# An antibody Fv against a Sphingomonas blue-light sensor

The binder covers a mostly helical surface near the target's C-terminus, where hydrophobic side chains lie between acidic patches. The target is a Sphingomonas protein of the "sensors of blue-light using FAD" family, possibly a single domain of it.

Target sequence: MLRRIIYISKSRMGPDPSGIAAIVSSSISRNAKTDVTGMLWADGHHFAQVLEGDPSAVEQTMGRIRTDLRHADIEVLFDRQVSSRQFGQWSMRRAADDEESARGSAFIIGFALNIPTAPAQRLYQIVLASDEQGK

Starting Fv: VH: EVQLVESGGDLVKPGGSLKLSCAASRFTVEDFIMSWVRQTPDKRLEWVATIRADSGVGYYPDSVKGRFTISRDNAKNTLYLQMSSLRSEDTAMYYCARLQIVYLKYWGQGTSVTVSS VL: DVVMTQTPLSLPVSLGDQASISCRSSQSLLASNGINLLHWYLQKPGQSPKVLMYKASNRASGVSDRFSGSGSGTDFTLKISRVEAEDLGVYFCSQTSYYTMTFGAGTKLELK

The two are predicted to dock like this:
């Protein structure tokens, strides 16, 4: 039994790209221990993230995310049980211009465009911007 | 490396039908947004169809809407373009292509369609 | 429909020249997050088109740094700092909107 959460948030980080690398590195370490997988999109002003895994492990991860001061205004767009992973290859990966990022982004674009809400529109825009040379 | 190989191009009479195929290797067609783009004899490029990854819904310009249908067979890892009510202006080299996110990163070699009496 | 206009349609050059190709769109291609949804493709003789630049200024993998892209909104430029024989062919600008796209008429880069 797997749980998937998709959320967006407002970044409280400056334009320094090294801060995002630190987020990804720490996420890889924590997620590997609990078999949580996912992908992160960042456009310099917002984050979007998907998390998949055992429901209790995902809940614990979301608990840490909700208290993380590096972002604010978390809006959850999807929180459901799923039968299989879409992002299972990575404990965490920042989306870039590569094969796996393109596959993950195609999935999220389809999800976002089927929801007529402002958060879903923002999710779409974050994904469009996030494949720009890994920044 | 990703490869796309089109087939099924032929000479057909106006009003006829033709089904083009695009065999994909090194990736799963179902996971990506796929498109057909044609190149007319004057060398202009024209988009003719896109299929969504999430739902398999197809999108078309007005010039071919109602006459062309994009589809895929996930078991064969193959993309299709069913063309009907063909016209002389449909004469072109037809390429299948894979959308990275917003640009066409991989293109096949093309298959030629000629619509002539 | 977004109309893409390229100039010139033919660009004769000598090897080693600097070349510049213009693309203008009928609508702004600047997305709300500041990215420009304008791409460049090169079709070499006898080949299918291949992506050269995406989102106005990003070089595709394997593309020489002799190529640069600039512009925003409705006006875009592709520059080649020193033309080499392998650069000859037809250059297309393109825009993508959700699941749709349109192309410019092409600019043929050819030897004088």
């Amino acid at each position: 039994m797997l749980r998937r959460i998709i959320y967006i948030s407002k970044s409280r980080m400056g334009p320094d790209p090294s801060g995002i690398a630190a987020i990804v590195s720490s996420s890889i370490s924590r997620n590997a221990k609990t078999d949580v997988t996912g992908m992160l999109w960042a456009d310099g002003h917002h984050f979007a993230q998907v998390l998949e895994g055992d429901p209790s492990a995902v809940e614990q991860t979301m608990g840490r995310i909700r208290t993380d001061l590096r972002h604010a205004d978390i809006e959850v767009l999807f929180d459901r049980q799923v039968s299989s992973r879409q992002f299972g290859q990575w404990s965490m990966r920042r989306a870039a211009d590569d094969e796996e990022s393109a596959r993950g982004s195609a999935f999220i674009i389809g999800f976002a465009l089927n929801i007529p809400t402002a958060p879903a529109q923002r999710l779409y825009q974050i994904v469009l911007a996030s494949d720009e040379q890994g920044k | 490396e990703v490869q796309l190989v089109e087939s099924g191009g032929d000479l057909v009479k106006p009003g006829g039908s033709l089904k083009l195929s695009c065999a994909a290797s090194r990736f799963t067609v179902e996971d990506f947004i796929m498109s057909w783009v044609r190149q007319t004899p004057d060398k202009r490029l024209e988009w003719v169809a896109t299929i969504r990854a999430d739902s398999g819904v197809g999108y078309y310009p007005d010039s071919v809407k109602g006459r062309f249908t994009i589809s895929r067979d996930n078991a064969k890892n193959t993309l299709y373009l069913q063309m009907s009510s063909l016209r002389s202006e449909d004469t072109a080299m037809y390429y299948c292509a894979r959308l990275q996110i917003v640009y066409l990163k991989y293109w096949g070699q093309g298959t030629s369609v000629t619509v002539s009496s | 429909d977004v109309v893409m206009t390229q100039t010139p349609l033919s660009l004769p050059v000598s090897l080693g020249d600097q070349a510049s190709i213009s693309c203008r769109s009928s609508q702004s291609l600047l997305a709300s997050n500041g990215i420009n949804l304008l791409h460049w493709y090169l079709q070499k003789p006898g080949q299918s088109p291949k992506v050269l630049m995406y989102k106005a200024s990003n070089r595709a993998s394997g593309v020489s740094d002799r190529f640069s892209g600039s512009g925003s909104g409705t006006d875009f430029t592709l520059k080649i700092s020193r033309v080499e024989a392998e650069d000859l062919g037809v250059y297309f600008c393109s825009q993508t909107s959700y699941y749709t796209m349109t192309f410019g008429a092409g600019t043929k880069l050819e030897l004088k």

All structures and outcomes here are computed, with each effect judged by how a predicted interface scores. Numbering is sequential along each chain. Binder residues are labelled VH or VL, and the others belong to the target.

## 1. VL Tyr54→Phe

This variant ranks level with the starting design, which is retained. The framework tyrosine only grazes target Asp97, Asp131 and Gln133, and phenylalanine still grazes Asp97. The hydroxyl appears to contribute little.

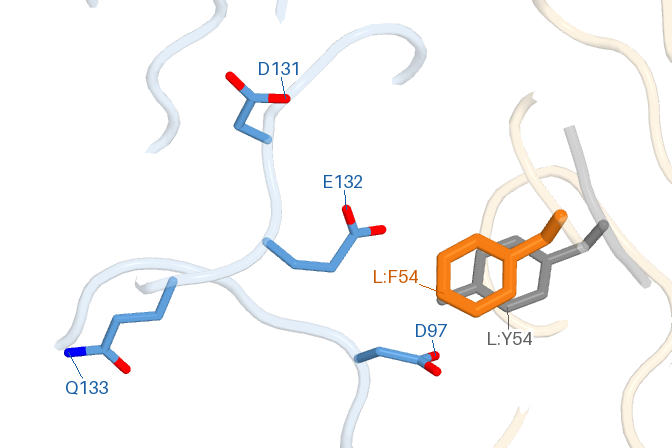
VL Tyr54→Phe near target Asp97, Asp131 and Gln133, with the old side chain gray, the new one orange and target residues blue. Each close-up shows one of several predicted models, with close polar atoms joined by dashes; a bond that most other predictions lack is treated as absent in the text.

## 2. VL Ala31→Gln

Predicted affinity increases, and this becomes the best design so far. Alanine has no steady contact from this CDR-L1 position, whereas the longer, polar glutamine hydrogen-bonds to target Gln125. VL Asn33 also gains a bond to Gln125 and VH Ile101 packs against Ile109, although VH Asp54 loses its bond to Asn114. The benefit may lie in any of the new contacts.

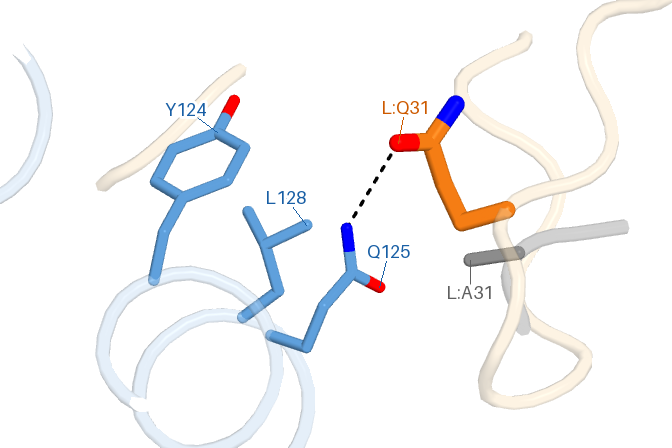
VL Ala31→Gln beside target Tyr124, Gln125 and Leu128.

## 3. VH Gln100→His / VL Tyr99→Phe / VL Met101→Arg

The variant ranks higher, and all three edits are carried forward. In CDR-H3, histidine keeps glutamine's hydrogen bond to target Asp97. In CDR-L3, VL Phe99 retains the packing on Leu113 and adds Gly110, whose lack of a side chain can let a ring approach the helix closely. Neither residue at VL 101 contacts the target steadily.

Elsewhere, VH Ile33 gains packing on Ile109 and VH Tyr59 bonds to Asn114, while contacts with Ser105, Asp97 and Glu132 disappear. No single edit can be credited.

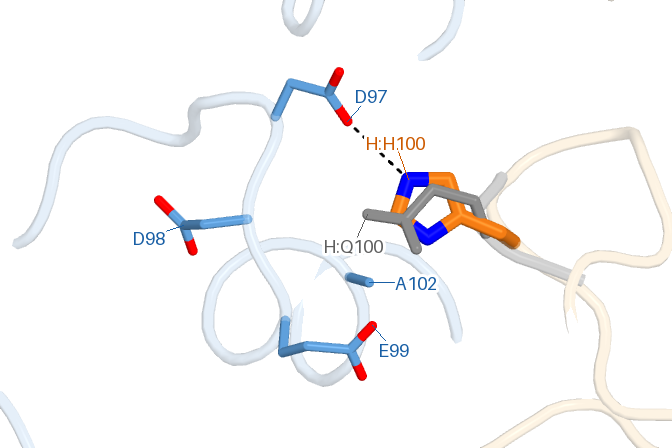
VH Gln100→His beside target Asp97, Asp98, Glu99 and Ala102.

## 4. VH His100→Gln / VH Ile101→Leu

This pair scores below the best design so far and is discarded. Glutamine keeps the bond to target Asp97 and adds contacts with Ala102 and the Asp98 backbone. Leucine, however, reaches only Leu128, where isoleucine also touches Ile109, and VL Phe99 loses Gly110. The lost packing may outweigh what glutamine adds.

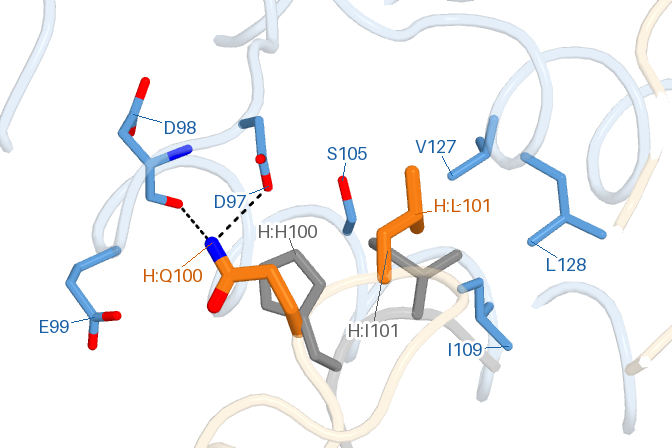
VH His100→Gln / VH Ile101→Leu near target Asp97, Asp98, Ile109 and Leu128.

## 5. VH Phe32→Ala / VL Asn58→Ser / VL Tyr98→Trp

These edits are predicted to destabilize the complex greatly and are dropped. Alanine gives up the CDR-H1 ring's packing on target Ala102 and Arg103. VL Ser58 gains a hydrogen bond to Glu132, and VL Trp98 touches Tyr124 as well as Leu113. Meanwhile, VH Tyr59 loses Asn114 and VL Phe99 trades Gly110 for Ile109. Removing the VH ring is a plausible cause, but the bulky tryptophan could also disturb its neighbors.

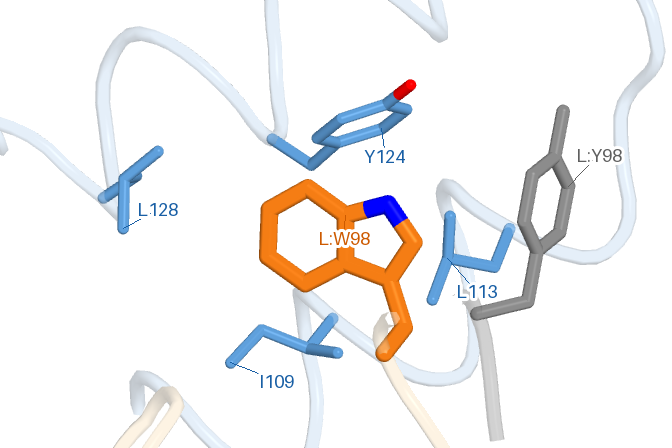
VL Tyr98→Trp among target Ile109, Leu113, Tyr124 and Leu128.

## 6. VH Arg52→Ser / VL Tyr54→Arg / VL Lys55→Pro

The variant is far inferior by the score and is set aside. Its placement is too uncertain to assign new contacts. Before the edits, VH Arg52 hydrogen-bonds to target Asn114 and the Gly110 backbone, while VL Lys55 bonds to the Leu128 backbone and forms salt bridges with Asp131 and Glu132. Serine and proline lack the reach and charge for these roles, which may explain the decline. The effect of replacing the peripheral VL Tyr54 cannot be separated.

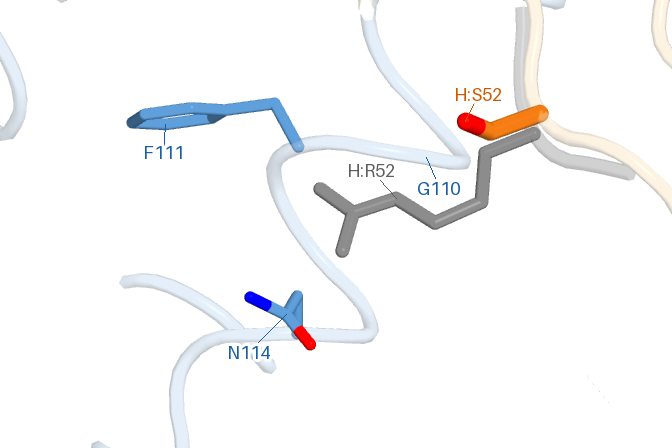
VH Arg52→Ser, laid onto the earlier design's pose, near target Gly110, Phe111 and Asn114.

## 7. VH Ile101→Ala / VL Asn58→Trp

Predicted affinity decreases sharply, so neither edit is kept. The model gives no reliable arrangement of the complex. Alanine is probably too small to span target Ile109 and Leu128 as isoleucine does. Tryptophan also adds considerable bulk where asparagine only brushes Glu132, so either edit could be responsible.

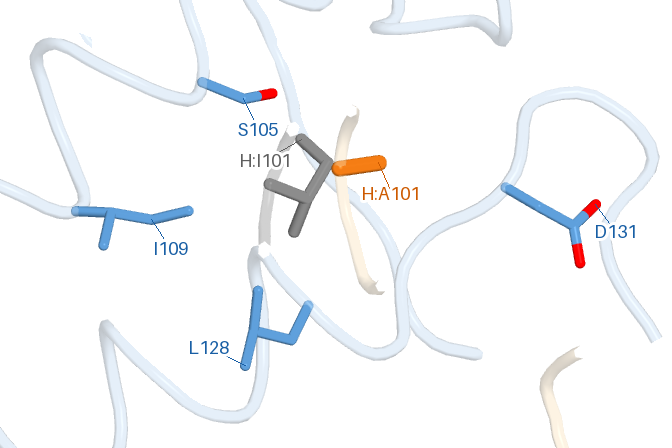
VH Ile101→Ala with target Ser105, Ile109, Leu128 and Asp131.

## 8. VH Asp31→Asn / VH Tyr106→Phe

This variant ranks much lower and is rejected, again without a dependable pose. VH Asp31 had packed against target Arg103, and asparagine removes a negative charge beside that positive side chain. VH Tyr106 had packed on Glu99 and hydrogen-bonded to it, and phenylalanine lacks the hydroxyl. Both edits look conservative, yet each may remove a favorable polar interaction.

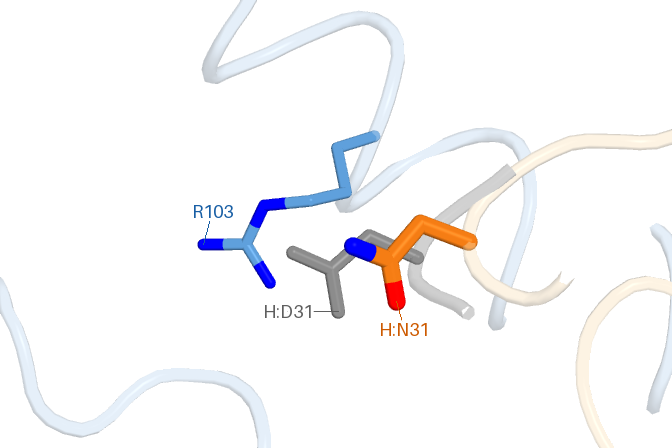
VH Asp31→Asn beside target Arg103.

## 9. VH Gly56→Asp / VL Tyr98→Gly

The pair scores above the best design so far and replaces it. VH 56, in CDR-H2, has no steady target contact before or after. VL Gly98 only skims Leu113 and Tyr124, where tyrosine packed on Leu113. VH Arg52 also loses its hydrogen bond to Asn114, and VH Asp54 its packing on Gly110. The contacts do not explain the gain, though they suggest that a ring at VL 98 is dispensable.

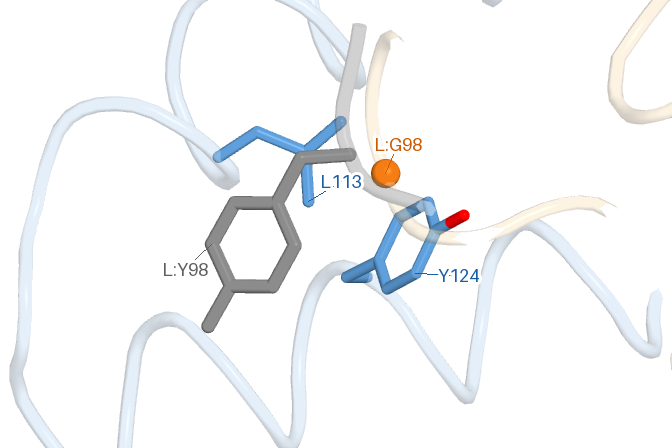
VL Tyr98→Gly near target Leu113 and Tyr124.

## 10. VH Ile101→Val / VL Ser32→Ala / VL Leu37→Arg

Predicted affinity is essentially unchanged, and the edits are not adopted. Valine keeps target Leu128 but loses Ile109. VL Ala32 gives up serine's faint contact with Gln125, and VL Arg37 only grazes the Leu128 that leucine packed against. VL Asn33 and VL Ile35 also lose packing on Gln125 and Leu128, respectively. This tolerance shows that losing Ile109 from VH 101 is not always costly, so it is at most a partial explanation for variant 4.

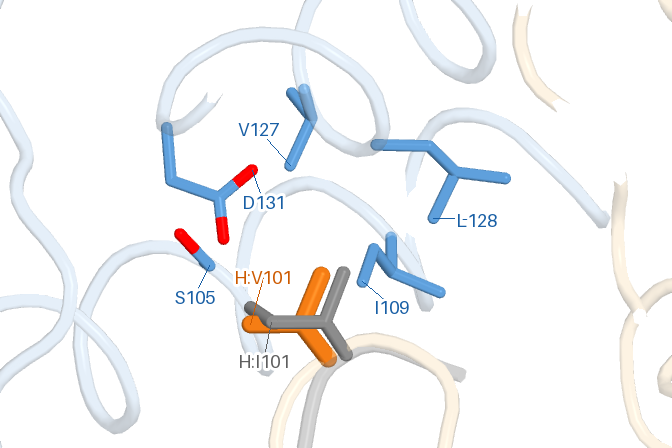
VH Ile101→Val with target Ile109, Val127 and Leu128.

## 11. VH Ala53→Phe / VH Tyr103→Asn / VL Gly98→Phe

The variant falls far below the best design so far and is abandoned. No trustworthy pose emerges. VH Ala53 had packed directly on target Ala106, where a phenyl ring might crowd the helix. VH Tyr103 had only a light contact with Asp97, and VL Gly98 with Leu113 and Tyr124. Since earlier designs accommodate tyrosine at VL 98, crowding at VH 53 is a reasonable but unproven explanation.

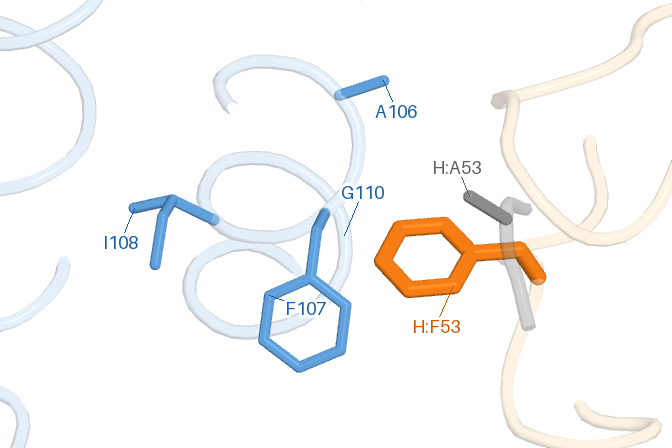
VH Ala53→Phe facing target Ala106, Phe107 and Gly110.

## 12. VH Phe32→Trp / VH Asp54→Glu / VH Tyr106→Phe

These edits leave the ranking about the same and are not retained. Tryptophan keeps target Ala102 and Arg103 and extends to Glu99, while the longer glutamate keeps Phe107 and reaches Gln86. VH Phe106 loses the hydrogen bond to Glu99 and hardly touches it. VH His100 loses its bond to Asp97 but, along with VH Ile101, gains packing on Ala102.

VH Tyr106→Phe is thus tolerated here. That casts suspicion on VH Asp31→Asn in variant 8, although the added packing could be masking a cost.

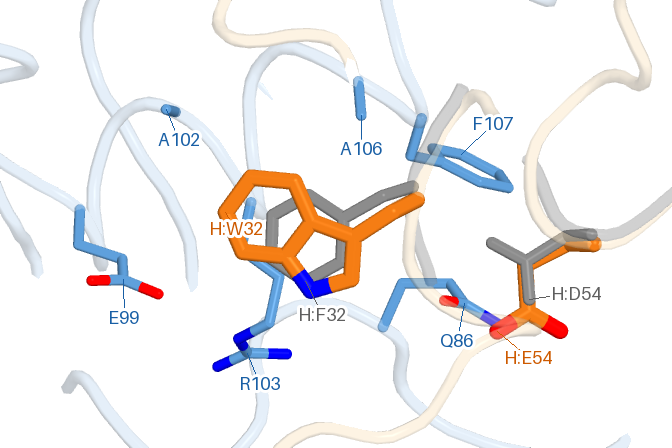
VH Phe32→Trp / VH Asp54→Glu near target Gln86, Glu99, Arg103 and Phe107.

## 13. VH Lys105→Phe

Predicted affinity decreases, and lysine stays. Its salt bridge from CDR-H3 to target Glu99 disappears, and phenylalanine finds no steady contact. Neighboring VH Tyr106 also loses its bond and packing with Glu99. This single edit suggests that the positive side chain both complements the glutamate and helps position the tyrosine.

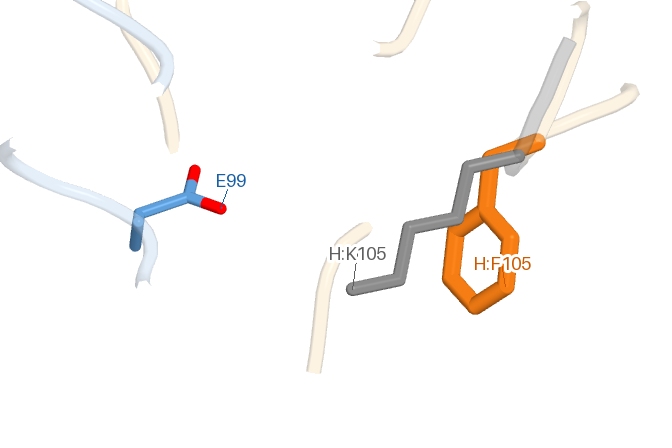
VH Lys105→Phe beside target Glu99.

## 14. VL Ser32→Tyr

The variant scores on a par with the best design so far, which stands. Tyrosine packs on target Arg122 and Gln125, where serine only brushed Gln125, but VL Asn33 loses its packing on that residue. The new contacts may simply offset the lost one.

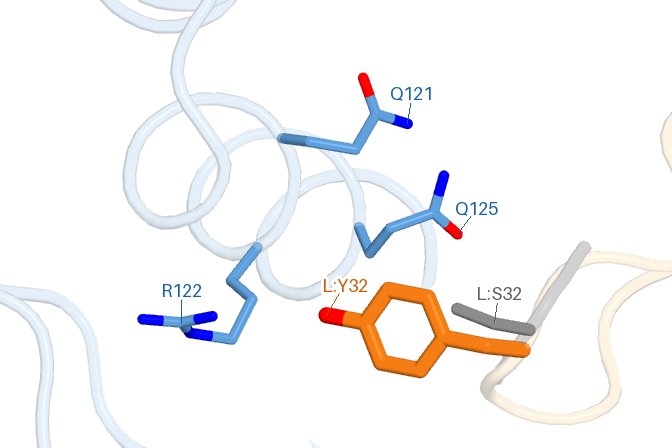
VL Ser32→Tyr near target Gln121, Arg122 and Gln125.

## 15. VL Gln31→Ala

This reversion makes no appreciable difference to the score, and glutamine is kept. By now it only skims target Gln121 and Gln125, without the hydrogen bond seen in variant 2, and alanine still skims Gln125. An edit's value can apparently fade as the surrounding interface changes.

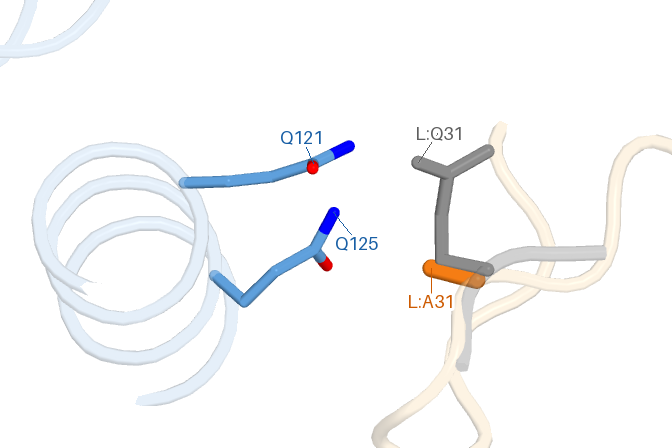
VL Gln31→Ala near target Gln121 and Gln125.

## The resulting design

Variant 9 is the overall best, ranking far above the start with a confidently predicted interface. It carries VH Gly56→Asp / VH Gln100→His / VL Ala31→Gln / VL Tyr98→Gly / VL Tyr99→Phe / VL Met101→Arg.

Final Fv: VH: EVQLVESGGDLVKPGGSLKLSCAASRFTVEDFIMSWVRQTPDKRLEWVATIRADSDVGYYPDSVKGRFTISRDNAKNTLYLQMSSLRSEDTAMYYCARLHIVYLKYWGQGTSVTVSS VL: DVVMTQTPLSLPVSLGDQASISCRSSQSLLQSNGINLLHWYLQKPGQSPKVLMYKASNRASGVSDRFSGSGSGTDFTLKISRVEAEDLGVYFCSQTSGFTRTFGAGTKLELK

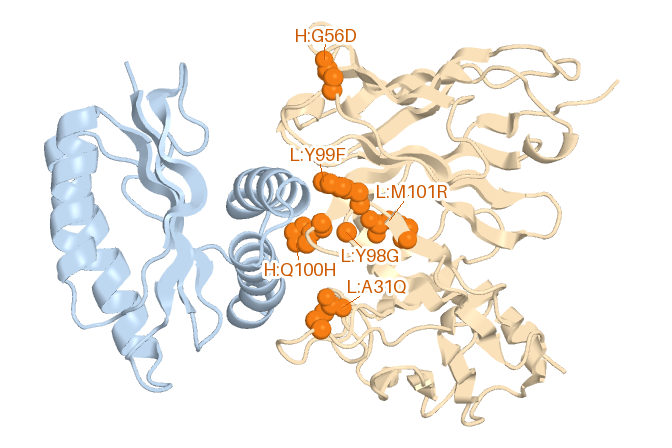
The final complex, with the target pale blue, the binder pale orange and side chains that differ from the start as orange spheres.

## What the predictions favor

The predictions favor a hydrophobic center of moderately sized side chains. VH Ile33, Ile101 and Val102 and VL Ile35 and Leu37 cover target Ala106, Ile109, Leu128 and Ala129. VL Phe99 lies against Gly110 and Leu113, and an aromatic ring at VH 32 covers Ala102 and Arg103.

Around this center, the modelled interface pairs positive residues with the acidic patches: VH Arg98 and Lys105 with target Glu99, and VL Lys55 with Asp131 and Glu132. VH Asp31 sits against Arg103. Hydrogen bonds link VH His100 to Asp97, VH Tyr59 to Asn114, VH Arg52 to the Gly110 backbone and VL Asn33 to the Gln125 backbone.

The clearest edit to avoid is replacing VH Lys105 with phenylalanine. Evidence from combined edits also argues against alanine at VH 32 or VH 101, bulk at VH 53, and removing the charges of VH Asp31, VH Arg52 or VL Lys55. VL 31, 32 and 54 tolerate the alternatives tried, and VL 98 needs no large side chain. Additional contacts alone do not reliably raise predicted affinity on this surface.